# Varying a minibinder against a DUF1330 protein

The target is a DUF1330 domain-containing protein from Actinomycetota, possibly a single domain of it. Its binding site combines a loop and helix near the N-terminus with a largely helical stretch later in the chain.

Target sequence: MGIKPTKEQITAFLAAPTSGPIHMVNLLKYKAKTSSDKSGEASYNKYGENVLKMVTERGGKIVWHGKPMGVLIGDNEADKWDYIVIIEYPSRDAFIEMTSAPKYDEIHGDREDGLERTALIPTRPFTVQA

Starting minibinder, 82 residues: SEEKEVRLITIAQALIRRMEKKGAPQGLIDALKRAINFLAGANPGQEPAAFADLKRVLKHIRARISDPVAISVIDKSLKILN

Backbone model:
């Protein structure tokens, strides 16, 4: 259920004012096992290899990723993630086009099979002064 | 279902983008935008009417464009709609 957007969430995302690149913040919690009794992390990584090709083809890239060391402040259950990745798309339209492409239909099952839960948070990047 | 509605809204937005890029008639683009807006705001009782409206609009557009990529996206959407 929390693996895919609700109608309210997608509608709000599409209506938000935006120009230029977006940074999609992925917070990921893997299943121990998929429906096929395989590692949830392995299933997500298979999806990740395929989707990264689609991302790169559209001018996107990984701009940050890391494995959480635990929760220092927050809720030890709700805020506990296994992997965090931030992907830049050159525009919101590039993200929407990618996830609507026929090739995406072929690969996204490995994502849903691998994830126990996720948060996907669209952001507008801004410059940080040095 | 909500998943079906989300899929159709998302695909239709990608279709709008493609149609804009290829210079499709603005009236066709606006009709698709209206159908998406209806679907986005539809409660469960309105869902069948919103699907029927989107289906009608997609068939109308399909008959009036020649871009094979856009037609493929329309056909995917029509398959989801039945």

The binder's first helix lies across the site, from target Lys4 and Lys7 to Asp93, while its fourth reaches target Asp105. All structures here are computed, and each outcome comes from comparing predicted interfaces, with nothing measured. Every variant is judged against its parent, the best design so far.

## E3Y

Q: What happens when binder Glu3, in the first helix, becomes tyrosine?

A: The variant ranks far lower. Glu3 forms a salt bridge with target Lys4, which a neutral ring cannot replace, and no reliable binding pose emerges.

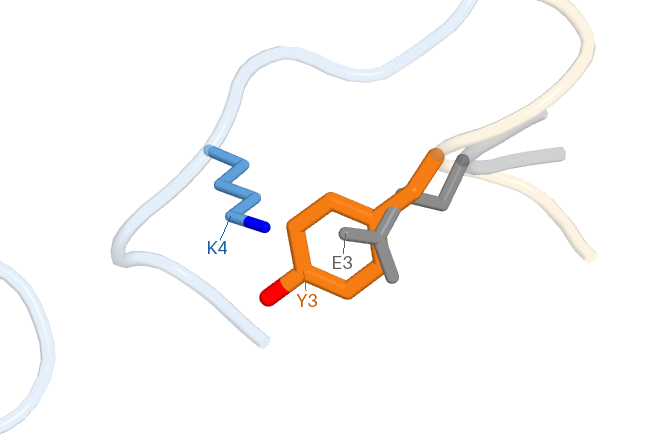
E3Y laid onto the parent's pose near target Lys4, with the old side chain gray, the new one orange and target residues blue. Throughout, dashed lines are the polar contacts of just the one model drawn; only those that persist from model to model count as bonds in the text.

## A40Y

Q: How does tyrosine fare in place of binder Ala40, in the second helix?

A: It underperforms badly in silico. Alanine only grazes target Lys7 and Thr11, and with tyrosine the binder's placement becomes uncertain, perhaps for lack of room.

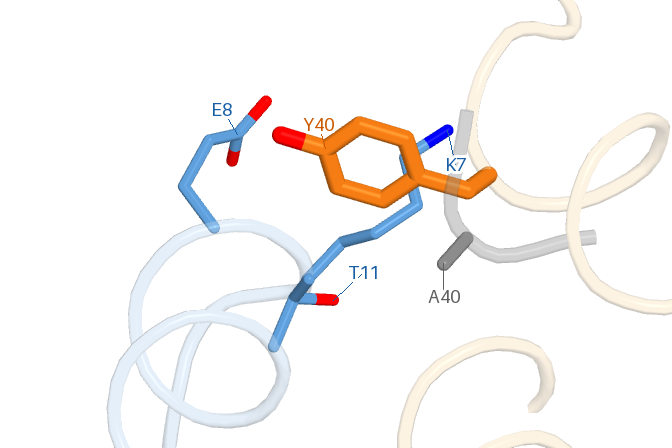
A40Y beside target Lys7, Glu8 and Thr11.

## K76R

Q: What does arginine do in place of binder Lys76, in the fourth helix?

A: It ranks higher and is carried forward. Arg76 keeps the salt bridge to target Asp105 and the hydrogen bond to the Ser100 backbone. It also rests against target Pro102, which may suit its broad, flat tip.

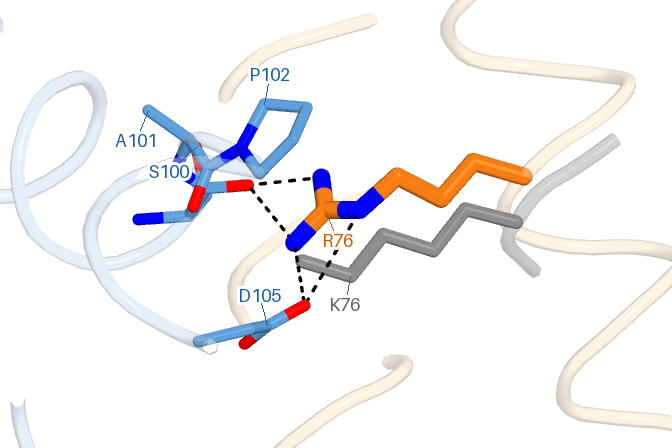
K76R with target Ser100, Pro102 and Asp105.

## V6I/L39K

Q: What if binder Val6 becomes isoleucine and Leu39 becomes lysine?

A: The pair ranks far lower. In the parent, Val6 nestles against target Thr6, Lys7 and Ile10, and the Leu39 backbone hydrogen-bonds to Lys7. The variant has no dependable pose; crowding or added positive charge could be responsible.

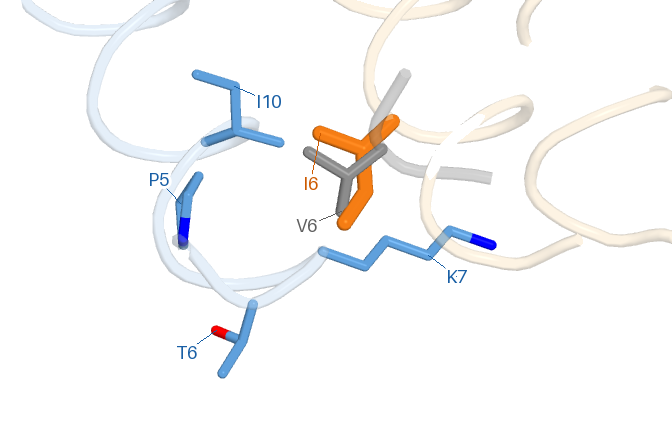
V6I among target Pro5, Thr6, Lys7 and Ile10.

## A42G/R76I

Q: How do glycine at binder loop position 42 and isoleucine at 76 fare?

A: They rank far below the parent. Isoleucine cannot bridge to target Asp105, and glycine may loosen the backbone that hydrogen-bonds to target Lys7. The predicted complex is too uncertain to inspect, and the two effects cannot be separated.

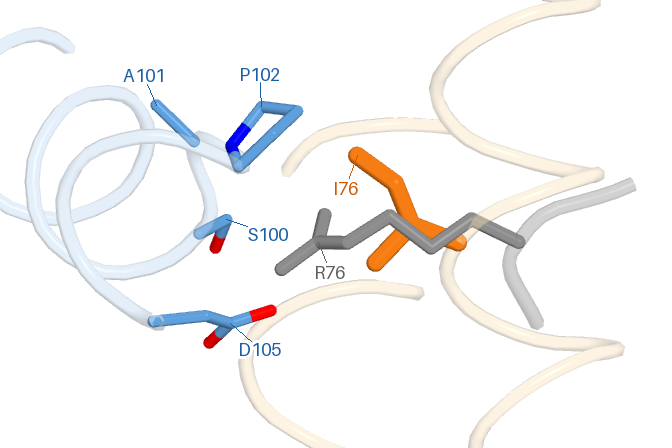
R76I near target Ser100, Pro102 and Asp105.

## I11F

Q: What follows from changing binder Ile11, in the first helix, to phenylalanine?

A: This variant outperforms the parent in silico and replaces it. Both side chains touch target Ser100, though the ring may fit more snugly. Elsewhere, binder Val6 picks up target Pro5, while binder Ala40 loses a backbone hydrogen bond to Lys7.

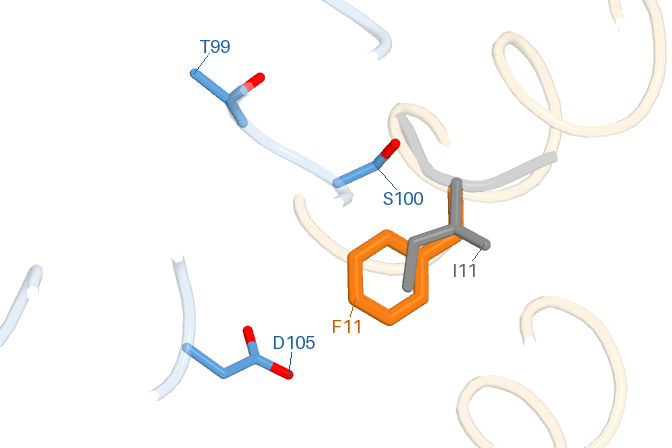
I11F with target Thr99, Ser100 and Asp105.

## E2K

Q: What does reversing the charge of binder Glu2 do?

A: The design ranks much lower. Glu2 lies against target Thr6 and Lys7 and hydrogen-bonds to the Lys7 backbone, whereas lysine finds no lasting contact. An acid probably suits this lysine-bearing stretch better.

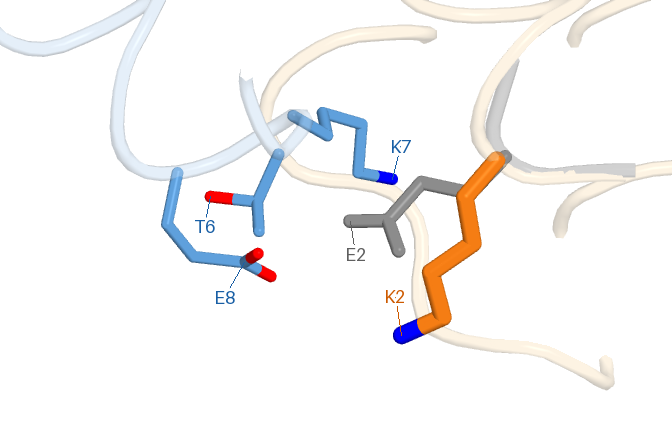
E2K beside target Thr6, Lys7 and Glu8.

## R17K

Q: How does lysine compare with binder Arg17, further along the first helix?

A: Lysine ranks higher and joins the parent. Both residues touch target Asp93 and form a salt bridge with it, so the contacts do not explain the gain.

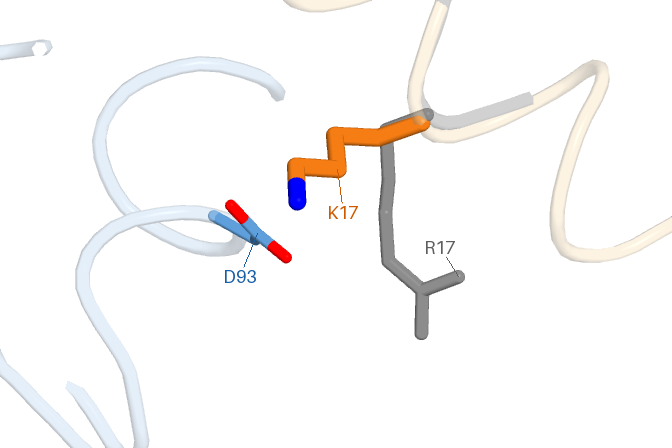
R17K next to target Asp93.

## Q13Y

Q: What if binder Gln13, a helical turn away, becomes tyrosine?

A: The ranking is about level, and the parent stays. Tyrosine keeps glutamine's contacts with target Leu14 and Ile96 and adds hydrogen bonds to Arg92 and Asp93. Binder Lys17 loses its salt bridge to Asp93, which may cancel any benefit.

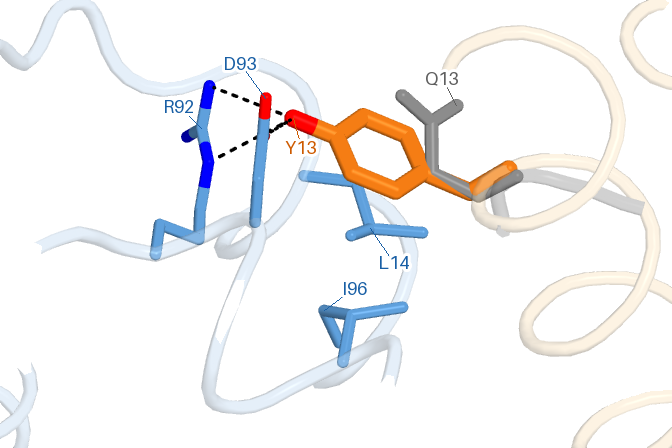
Q13Y among target Leu14, Arg92, Asp93 and Ile96.

## F11L

Q: How does leucine fare in place of binder Phe11?

A: It ranks lower. Leucine still touches target Ser100, but like isoleucine it trails phenylalanine, suggesting that the ring's size or shape matters.

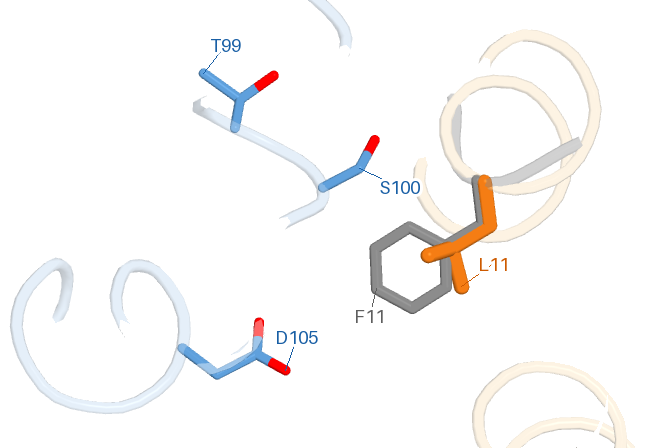
F11L with target Thr99, Ser100 and Asp105.

## A40Y on the current parent

Q: What does tyrosine at binder position 40 do with Phe11, Lys17 and Arg76 present?

A: Again it ranks far lower. Tyr40 retains a backbone hydrogen bond to target Lys7, which Ala40 makes in this parent, and adds contact with Thr11. These contacts leave the drop unexplained.

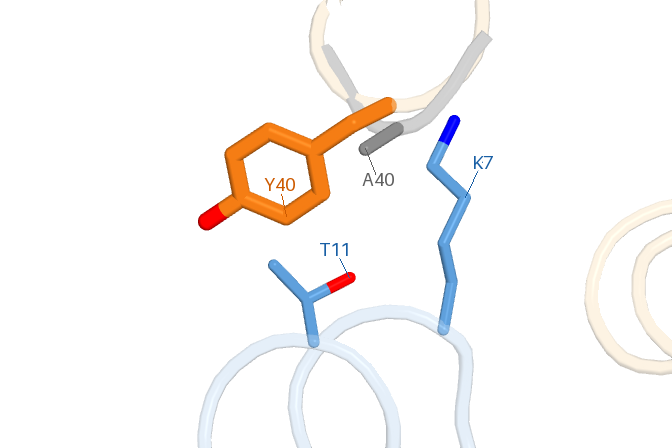
A40Y beside target Lys7 and Thr11.

## A40W

Q: What about tryptophan in place of binder Ala40?

A: It underperforms by a wide margin in silico. The ring reaches target Thr11 and Leu14, and binder Ile9 meets target Ile10. However, target Lys7 loses its hydrogen bond to position 40 and its packing with binder Glu5, so bulk here may disturb the fit around it.

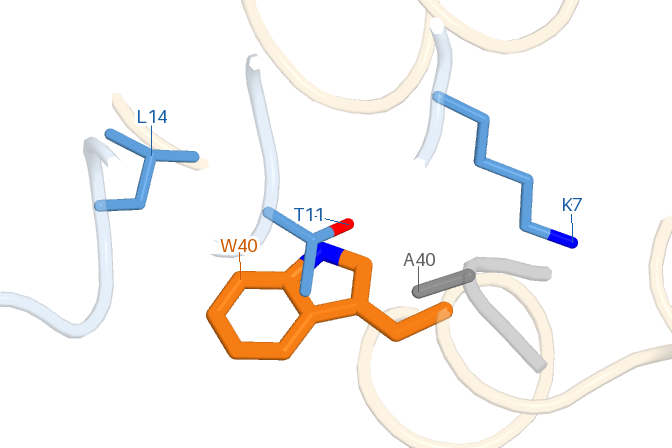
A40W with target Lys7, Thr11 and Leu14.

## E5D/R76E

Q: What happens when binder Glu5 becomes aspartate and Arg76 becomes glutamate?

A: The result ranks far lower, with no trustworthy pose. The shorter acid may struggle to keep Glu5's salt bridge to target Lys7, and Glu76 would be expected to repel target Asp105. Either mutation could account for the drop.

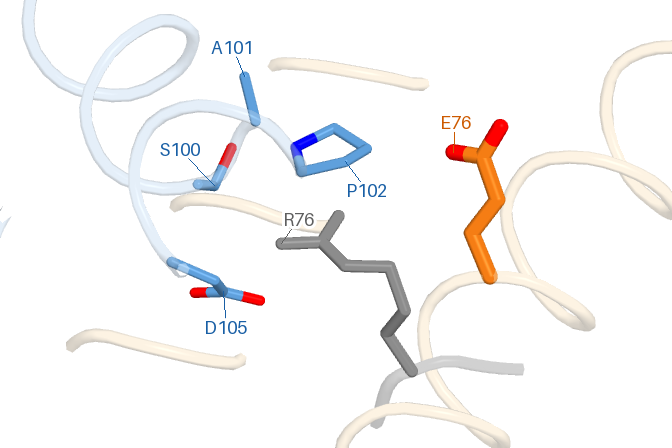
R76E laid onto the parent's pose near target Ser100, Pro102 and Asp105.

## V6R

Q: How does arginine fare in place of binder Val6?

A: It ranks much lower. Valine sits among target Pro5, Thr6, Lys7 and Ile10, a spot probably too tight and too positive for arginine. The prediction fails to settle on a convincing complex.

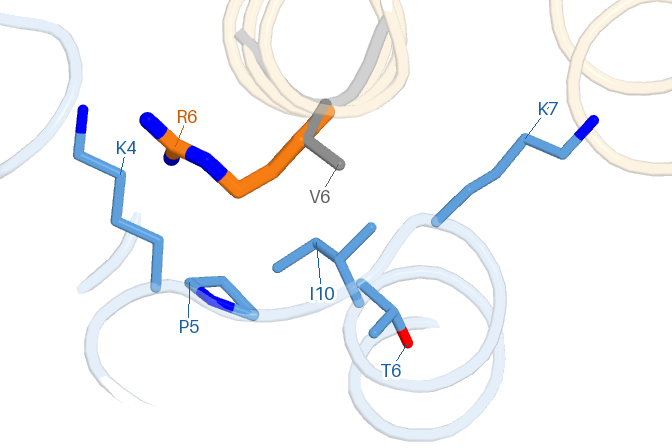
V6R among target Lys4, Pro5, Thr6, Lys7 and Ile10.

## Q13Y/I36Y

Q: What do tyrosines at binder positions 13 and 36 do together?

A: They outperform the parent in silico, and both are kept. In the second helix, Tyr36 reaches target Leu14, where Ile36 has no consistent contact. Tyr13 lies against target Leu14 and Ile96 and hydrogen-bonds to Asp93, although binder Lys17 loses its salt bridge and binder Glu3 its packing against Lys4. Since Q13Y alone is neutral, the gain appears to need Tyr36, by itself or in partnership.

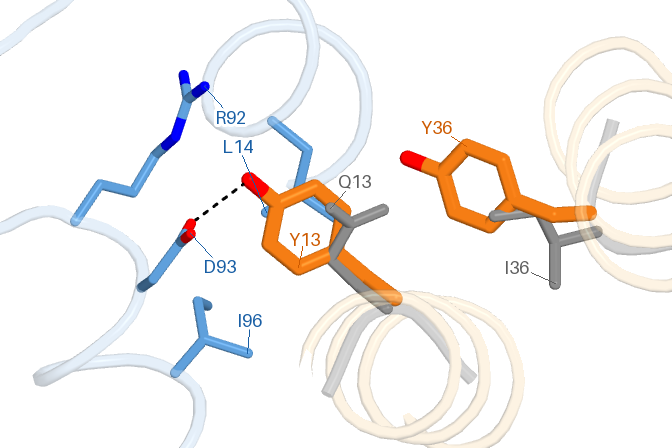
Q13Y/I36Y with target Leu14, Arg92, Asp93 and Ile96.

## A40S/R76F

Q: What if binder Ala40 becomes serine and Arg76 becomes phenylalanine?

A: The variant ranks lower. Serine, like alanine, only brushes target Lys7 and Thr11. Phe76 touches target Asp105 but gives up the salt bridge, the Ser100 hydrogen bond and the Pro102 contact, a plausible cause that is not isolated here. New packing of binder Glu3 against target Lys4, and of Val6 against Pro5, does not compensate.

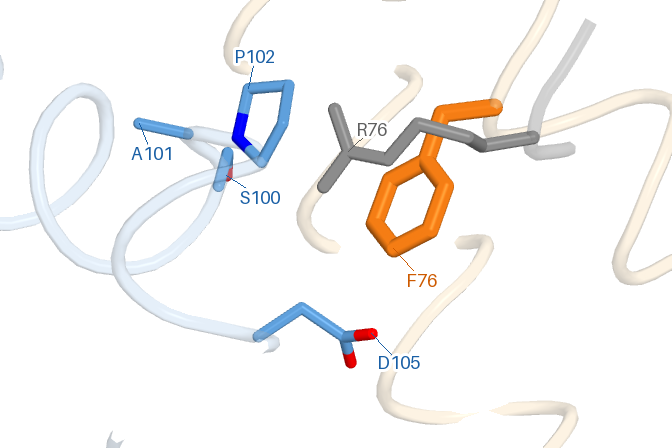
R76F near target Ser100, Pro102 and Asp105.

## P48A

Q: How does alanine compare with binder Pro48, in the third helix?

A: The two rank about equally, so proline stays. Neither residue makes sustained contact with the target.

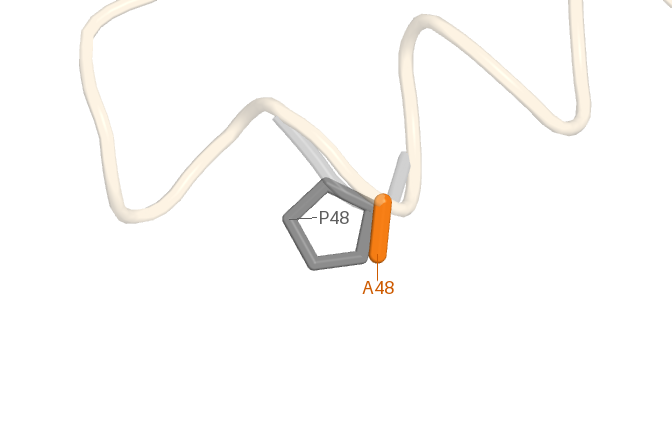
P48A, with no target residue close enough to draw.

## What the target wants from a binder

The best design carries I11F/Q13Y/R17K/I36Y/K76R. It ranks far higher than the start, and its interface is predicted with confidence.

Final sequence: SEEKEVRLITFAYALIKRMEKKGAPQGLIDALKRAYNFLAGANPGQEPAAFADLKRVLKHIRARISDPVAISVIDRSLKILN

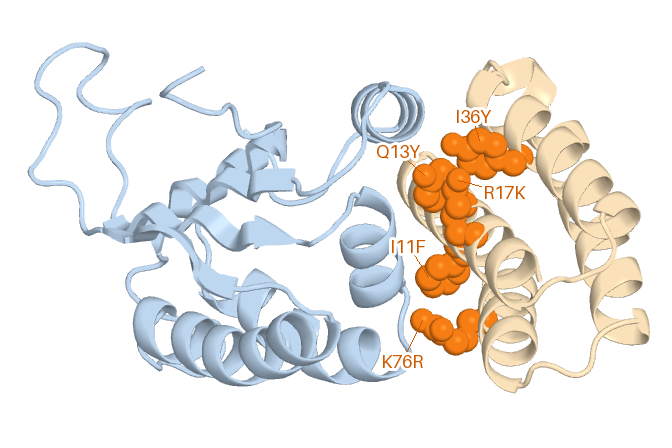
The final complex, with the target pale blue, the binder pale orange and side chains that differ from the start as orange spheres.

The predictions favor an acidic start to the binder's first helix, with Glu2, Glu3 and Glu5 facing target Lys4 and Lys7, and a compact Val6 beside target Ile10. Binder Ile9 and the backbones of Leu39 and Ala42 complete the setting for Lys7.

Further along, they favor binder Phe11 against target Ser100 and the Tyr13 and Tyr36 pair around target Leu14, with binder Thr10 and Tyr13 covering target Ile96. Lysine is preferred at binder position 17, beside target Asp93, and arginine at 76, where it spans target Ser100, Pro102 and Asp105.

The modelled results argue against large rings at binder position 40, arginine at 6, and giving up the acids at 2 or 3. Every variant that replaces Arg76 also ranks lower, though each carries a second mutation.